Researcher: The target is an endonuclease domain-containing protein from the FCB group.

Target sequence: MRNKIIPYNPELKQLARQLRKNSTLPEVLLWQNIKRRALGVQFHRQVPMLNYIVDFYCHEIGLAIEIDGRSHDHSVLYDAKRQGELEAYGVKFLRFSNEEVKKHMFSVLLVIEETVKELKTPL

Starting nanobody, numbered sequentially along the chain: ELQLVESGGGLVQAGGSLTVSCAASGFTFSSYNMGWSRQAPGKERELVAYIRTDGTAKYEDTVKGRFTISRDNAKNTLYLQMNSLKPEDTAMYYCARFGKRQKTDSYWGQGTQVTVSG

Computed backbone of the complex, before any changes:
Amino acid sequence: MRNKIIPYNPELKQLARQLRKNSTLPEVLLWQNIKRRALGVQFHRQVPMLNYIVDFYCHEIGLAIEIDGRSHDHSVLYDAKRQGELEAYGVKFLRFSNEEVKKHMFSVLLVIEETVKELKTPL
Amino acid sequence: ELQLVESGGGLVQAGGSLTVSCAASGFTFSSYNMGWSRQAPGKERELVAYIRTDGTAKYEDTVKGRFTISRDNAKNTLYLQMNSLKPEDTAMYYCARFGKRQKTDSYWGQGTQVTVSG
Repeated sequence: MRNKIIPYNPELKQLARQLRKNSTLPEVLLWQNIKRRALGVQFHRQVPMLNYIVDFYCHEIGLAIEIDGRSHDHSVLYDAKRQGELEAYGVKFLRFSNEEVKKHMFSVLLVIEETVKELKTPL
Repeated sequence: ELQLVESGGGLVQAGGSLTVSCAASGFTFSSYNMGWSRQAPGKERELVAYIRTDGTAKYEDTVKGRFTISRDNAKNTLYLQMNSLKPEDTAMYYCARFGKRQKTDSYWGQGTQVTVSG
């Protein structure tokens, strides 16, 4: 048994540290609810993978969680390519909007918990 | 065809109780996680209670301790018992079916109105 190691650009380490120090409100809110194995698995914040940084990632089950901060800096094509490259390494994605995290945390945590339960159950 | 039909809404005094029901048809009810959402005038729809196929229930904080979700798989019926009702509980209540792998795979009916007067 092993978690698949995903290579990453080492230059991203400093940026990841800066992002952790300068978390947005939705990132803080979600982190407070999933940190310290609150949902039965360990998540990490701002995780470098390939040439990207993922908002939250659980190595145990290969689950990434992204808060979709509707930035005009990123195209729909860029986001689809990024997700596709990471999915090719076995990463699974959940995406939530800033609004969902700020106003509907019960629903957000329910979706995450059910996904964690499904991914931990061998078939 | 898939149908979810809510009923049991009405006018109730603050502090009172009411049970709303959802009759399900057109799918294997016992195989799906279910829930109740509500929408107050001018507000977004919000999930307030959720129940798994094994009967495990979860609640949004503002209703925890006052609301009880339950299911009767033999009757294909979902229930929400609401106690200690407050004016802020006034809303249209919708039954929802959740898909196993999709956060937005939900189906709901036309809703049942619950009005709590102070």

Modeller: All structures here, and all verdicts on whether binding rises, falls or holds, are computed rather than measured.

Researcher: Is Q102I in the binder harmful or helpful?

Modeller: Helpful, by prediction. Gln102, in CDR3, has no steady partner, whereas isoleucine rests against the target's Leu110, Val111 and Glu114. Covering that partly hydrophobic stretch of helix probably explains the gain. This mutant becomes the best design so far.

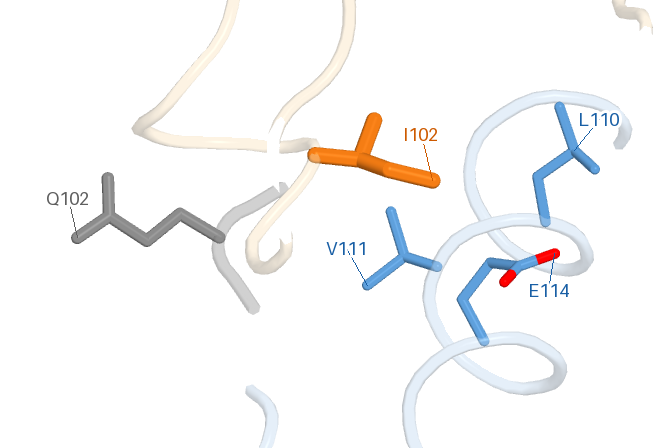
Q102I, with the old side chain in gray, the new one in orange, and target Leu110, Val111 and Glu114 in blue. Each close-up shows one of several predicted models, with close polar atoms joined by dashes; the text follows the consensus of the predictions, so the two can differ.

Researcher: Say we add Y50W, Y59P and I102F. Gain, loss, or no real change?

Modeller: A large predicted loss. In CDR2, Tyr50 lies against target Phe106, Leu110 and Glu114, hydrogen-bonding to the last, while Tyr59 only grazes Phe106. The mutant cannot be placed reliably. Larger rings at 50 and 102 might crowd the helix, or proline might distort the binder's backbone.

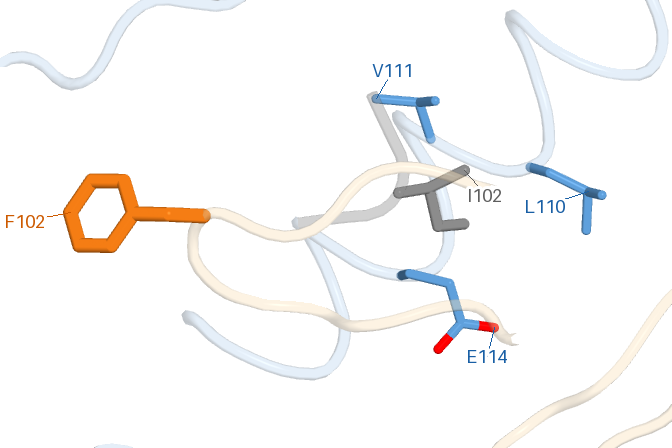
I102F, overlaid on the earlier design's pose, beside target Leu110, Val111 and Glu114.

Researcher: Tell me if R52Y compromises binding.

Modeller: Yes, predicted binding is badly compromised. Arg52 in CDR2 forms salt bridges with target Glu113 and Glu114, and lies against Lys117 despite their like charges. Losing the bridges may contribute, but with no dependable model of the mutant complex, it is unclear why tyrosine fails to compensate.

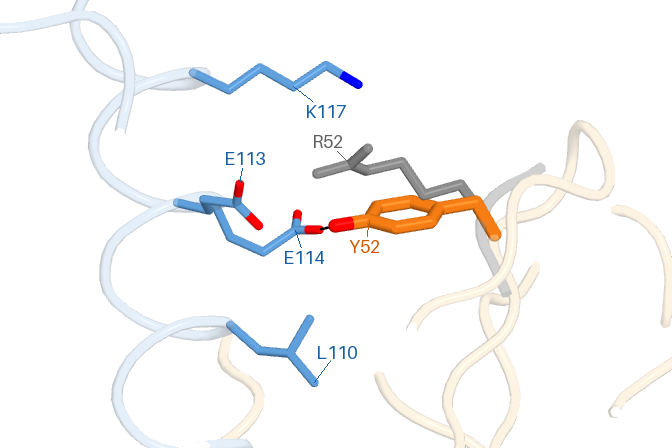
R52Y with target Leu110, Glu113, Glu114 and Lys117.

Researcher: Relative to the best design so far, would N33R, Y50W and I102L raise or lower binding?

Modeller: They are expected to lower it. Asn33 in CDR1 scarcely reaches target Glu114, while arginine bridges to both Glu114 and Glu118. Leu102 keeps isoleucine's partners. Trp50, however, retains only target Leu110, so a poorer fit there may outweigh the new charge pairs, though no edit is tested alone.

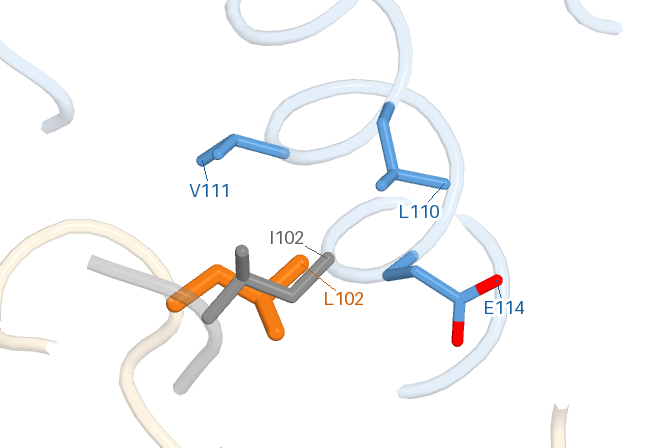
I102L with target Leu110, Val111 and Glu114.

Researcher: Do Y50F, R52F and Y59L make this a weaker binder?

Modeller: No, modelled binding is about unchanged. Phe50 touches only target Leu110, and Leu59 stays peripheral. Phe52 exchanges the salt bridges for packing against target Leu110, Glu113, Glu114 and Lys117. Elsewhere, binder Asn33 gains a hydrogen bond to Glu114 and binder Asp54 a salt bridge to Lys117, while hydrogen bonds to target His104 and Arg95 disappear. The trades seem to balance, so position 52 can do without a charge in this setting. We still carry only Q102I.

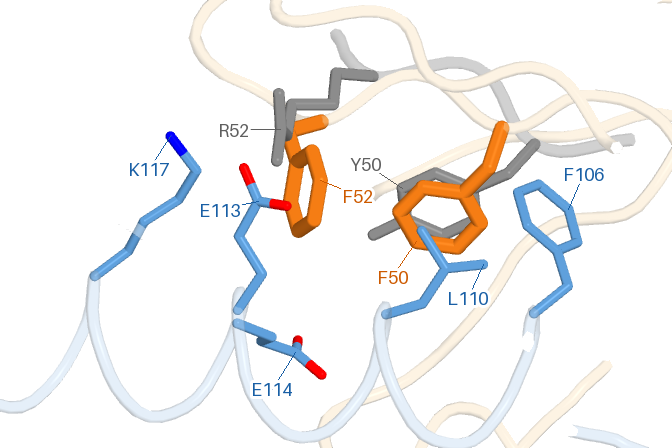
R52F and Y50F with target Phe106, Leu110, Glu113, Glu114 and Lys117.

Researcher: Does K58I strengthen the binder's hold on the target?

Modeller: No, predicted binding gets weaker. Lys58 in CDR2 both leans on target Phe106 and pairs with Glu113, and the mutant has no trustworthy placement. Lysine's long hydrocarbon stem and charged tip plausibly suit those two neighbours better than a short, branched, neutral side chain.

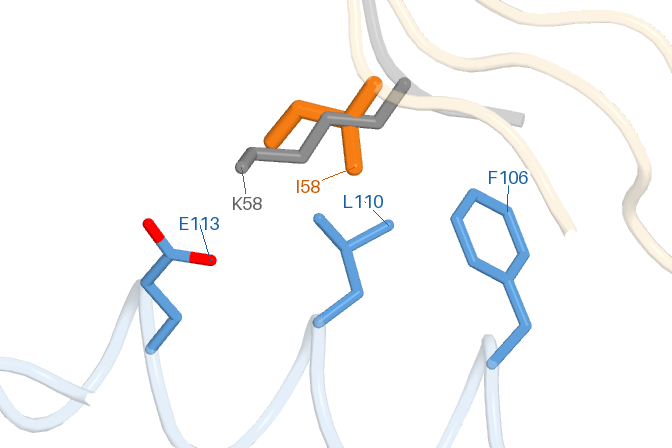
K58I with target Phe106, Leu110 and Glu113.

Researcher: Are Y50E and K58H together harmful or helpful?

Modeller: Very harmful, the predictions suggest, and no convincing bound arrangement emerges. Glu50 would replace a ring with a negative charge near target Leu110 and Glu114. His58, shorter than lysine and mostly neutral, would struggle to keep the bridge to target Glu113. Either could be responsible.

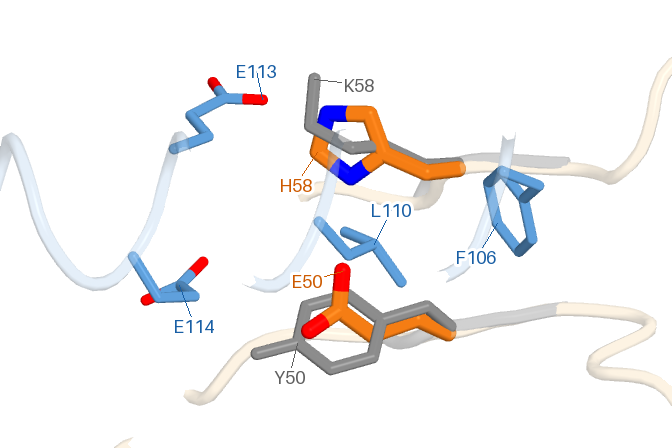
Y50E and K58H, overlaid on the earlier design's pose, with target Phe106, Leu110, Glu113 and Glu114.

Researcher: Suppose we introduce I102L, K103R and D105P in CDR3. Gain, loss, or no real change?

Modeller: No real change is predicted. The binder's Lys103 hydrogen-bonds to the backbone of target Arg95, touches Val111 and forms a salt bridge with Glu100. Arginine keeps the first two contacts only. Leu102 lets go of target Leu110, and position 105 has no steady partner either way. The Glu100 bridge therefore looks dispensable. These edits are not kept.

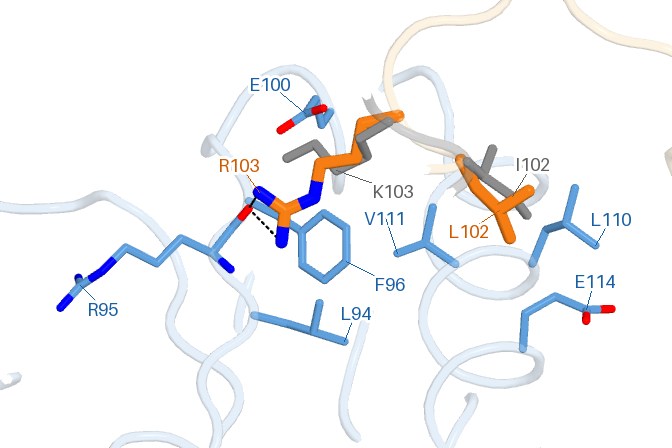
K103R and I102L with target Arg95, Phe96, Glu100, Leu110, Val111 and Glu114.

Researcher: Tell me if R52K with Y59W compromises binding.

Modeller: Yes, severely in the predictions, which leave the mutant's position uncertain. Lysine preserves the charge but may not span target Glu113 and Glu114 as arginine's broad tip does. Tryptophan also adds bulk at the interface's edge, so the cause is unresolved.

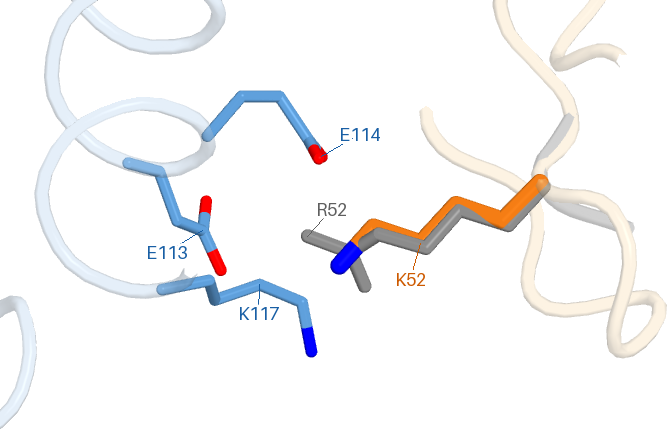
R52K, overlaid on the earlier design's pose, with target Glu113, Glu114 and Lys117.

Researcher: Against the best design so far, would N33S, Y50W and Y59R raise or lower binding?

Modeller: Lower it, according to the model. Ser33 loses a faint contact with target Glu114, and Arg59 just brushes Phe106, as tyrosine does. Trp50 meets target Leu110 and Glu114 but gives up Phe106 and the hydrogen bond, while binder Arg52 loses its bridge to Glu113. Tryptophan may be too bulky here, although it always comes with other edits.

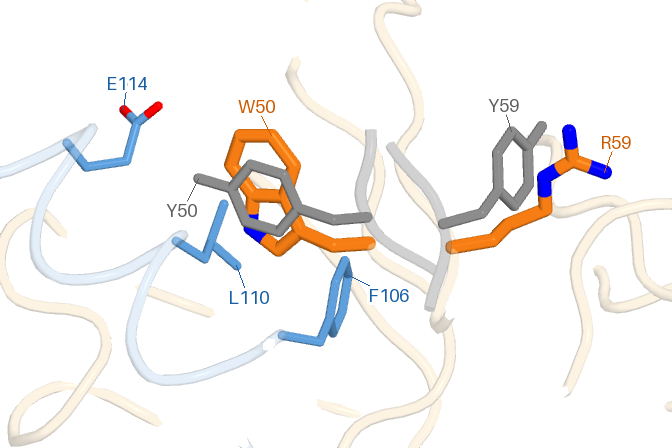
Y50W and Y59R with target Phe106, Leu110 and Glu114.

Researcher: Do Y50S, K58R and Y59L make the binder weaker?

Modeller: Yes, computed binding gets much weaker, and no reliable complex emerges. Serine is probably too small to cover target Leu110 as Tyr50 does. Arg58 keeps its charge but may fit differently between target Phe106 and Glu113. None of these edits is kept.

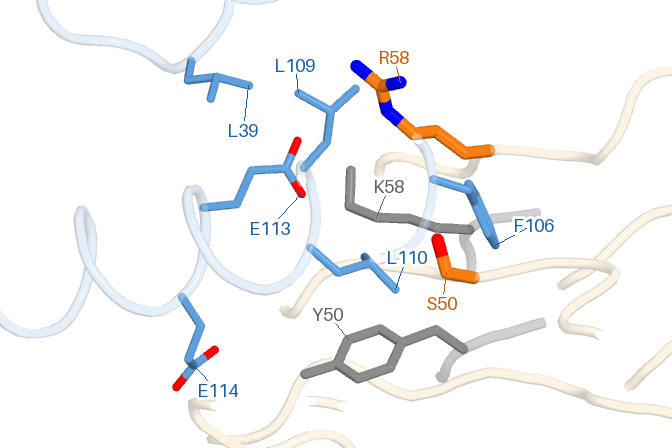
K58R and Y50S with target Phe106, Leu110, Glu113 and Glu114.

Researcher: Do R101S and K103L strengthen the binder's hold on the target?

Modeller: Yes, binding is predicted to be stronger. Position 101 has no steady contact before or after. Leu103 trades lysine's polar links to target Arg95 and Glu100 for a seat among Phe96, Ser107, Val108 and Val111. Binder Glu44, in the framework, also gains a salt bridge to the target's own Lys103. Burying leucine in that largely nonpolar patch is a plausible reason, though the edits are not separated. Both join Q102I in the best design so far.

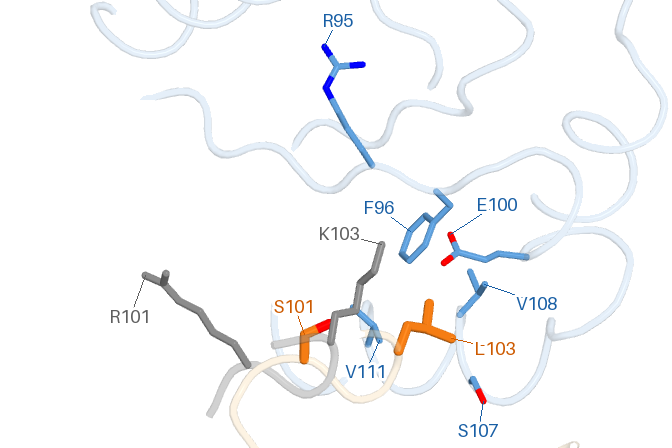
K103L and R101S with target Arg95, Phe96, Glu100, Ser107, Val108 and Val111.

Researcher: On that design, are T56S, K100P and L103G harmful or helpful?

Modeller: Very harmful, by prediction. Position 56 stays out of contact, and Pro100 loses lysine's light touch on target Glu118. Gly103 hardly reaches target Val111 and leaves Phe96, Ser107 and Val108 uncovered, and binder Glu44 loses its salt bridge. Emptying that patch probably hurts, though proline and glycine could also reshape CDR3.

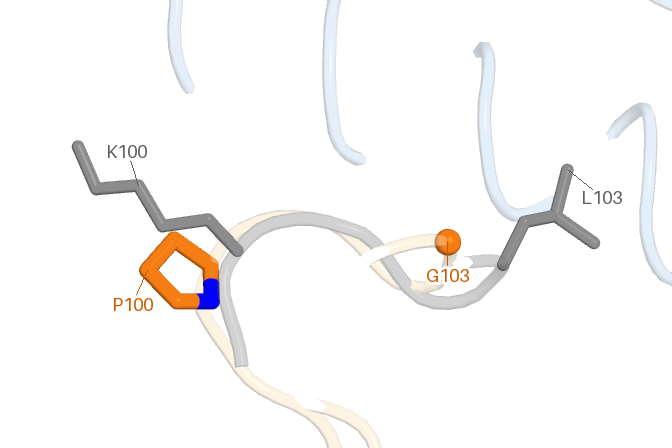
L103G and K100P, with the old binder overlaid on the new pose.

Researcher: Say we make Y50F, S101N and I102V. Gain, loss, or no real change?

Modeller: A predicted gain. Phe50 keeps target Leu110 but drops Glu114 and its hydrogen bond. Asn101 reaches target Val111, where serine has no partner, and Val102 sits against Ser107 instead of Leu110 and Val111. Leu103 adds target Glu100. CDR3 may settle more comfortably, but the contacts single out no cause. This mutant is now the best design so far.

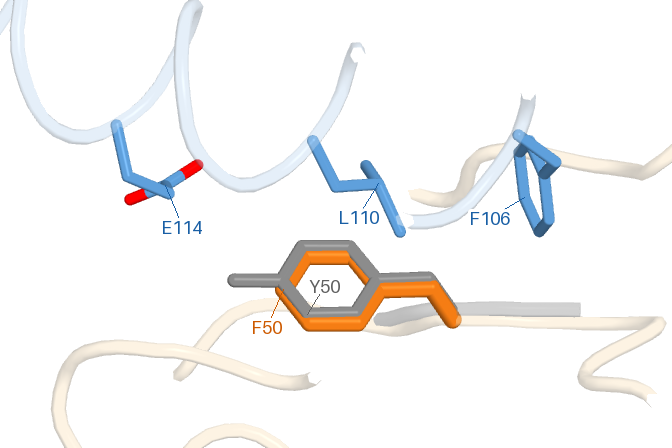
Y50F with target Phe106, Leu110 and Glu114.

Researcher: Tell me if F50Y, N101S and L103R compromise binding.

Modeller: Yes, modelled binding falls sharply. Tyr50 regains its hydrogen bond to target Glu114, and Ser101 loses Val111. Arg103 bonds to the target's Arg95 backbone and Glu100 and still touches Phe96, but leaves Ser107, Val108 and Val111. The added polar links apparently cannot replace the lost packing.

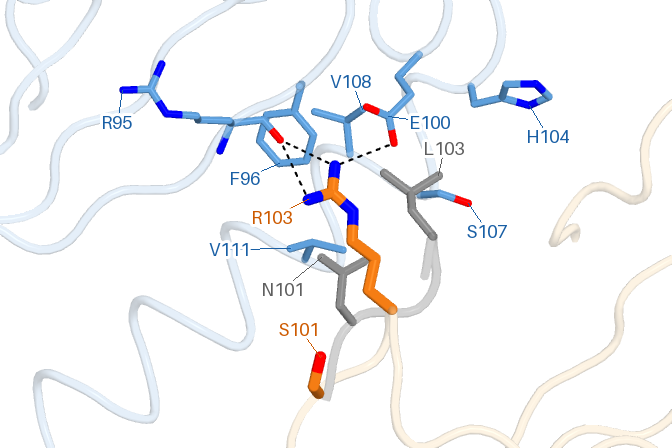
L103R and N101S with target Arg95, Phe96, Glu100, Ser107, Val108 and Val111.

Researcher: Compared with the best design so far, would K58W raise or lower binding?

Modeller: It is expected to lower it greatly. Lys58 here lies along target Phe106 and Leu110 and pairs with Glu113, whereas the mutant finds no credible placement. Tryptophan cannot form that salt bridge and may not fit. As with isoleucine, hydrophobicity alone seems insufficient.

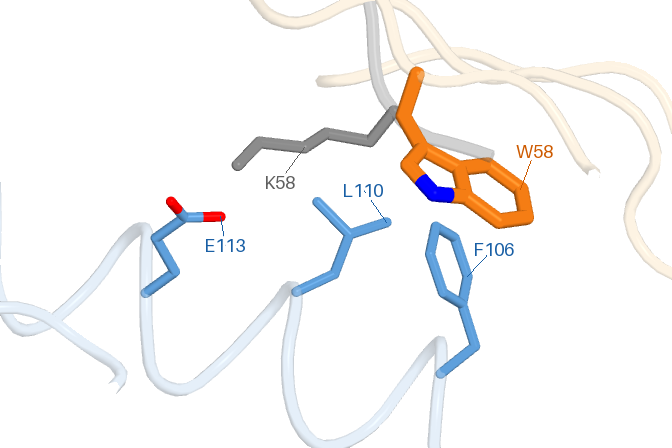
K58W with target Phe106, Leu110 and Glu113.

Researcher: Do F50Y, K100V and N101P make this a weaker binder?

Modeller: Yes, far weaker in prediction. Tyr50 adds contact with target Glu114, but Val100 forfeits lysine's salt bridge to Glu118, and Pro101 leaves Val111. Binder Val102 and Leu103 also lose target Ser107 and Phe96 respectively, which suggests a disturbance along CDR3. These edits are not kept.

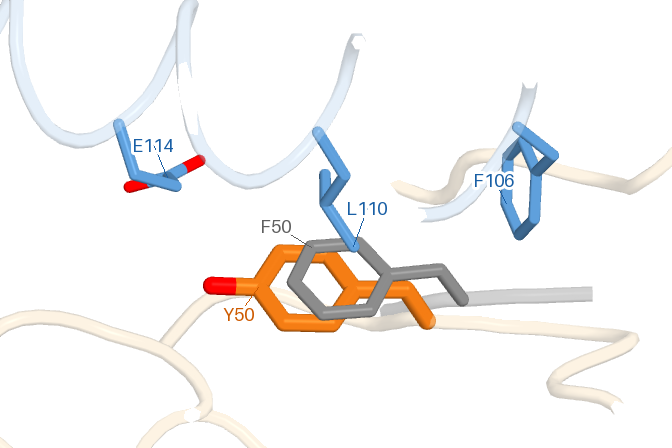
F50Y with target Phe106, Leu110 and Glu114.

Researcher: Which design comes out best overall?

Modeller: The one differing from the start by Y50F, R101N, Q102V and K103L. Its predicted binding is far better than the start's, with moderate confidence in the modelled interface.

Its sequence: ELQLVESGGGLVQAGGSLTVSCAASGFTFSSYNMGWSRQAPGKERELVAFIRTDGTAKYEDTVKGRFTISRDNAKNTLYLQMNSLKPEDTAMYYCARFGKNVLTDSYWGQGTQVTVSG

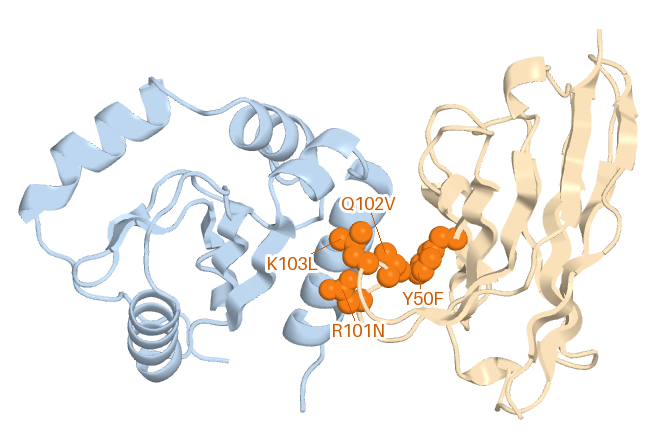
The whole final complex, with the target pale blue, the binder pale orange, and side chains that differ from the start as orange spheres.

Researcher: What does this target want from a binder?

Modeller: The predictions favor nonpolar packing along the target's helix, flanked by positive charges facing its glutamates. In CDR3, that means leucine at 103 against target Phe96, Ser107, Val108 and Val111, modest side chains such as Asn101 and Val102, and Lys100 near target Glu118.

In CDR2, they favor phenylalanine or tyrosine at 50 over target Leu110, and lysine at 58 between Phe106 and Glu113. Arginine at 52 suits target Glu113 and Glu114, though phenylalanine is tolerated in one combination. In the framework, Leu47 and Glu60 cover target Phe106, and Glu44 meets target Lys103 and His104.

They disfavor isoleucine or tryptophan at 58, and tyrosine at 52. With less certainty, since the edits come in groups, they also argue against small, acidic or oversized residues at 50, swapping Leu103 for glycine or arginine, and proline at 59, 100 or 101.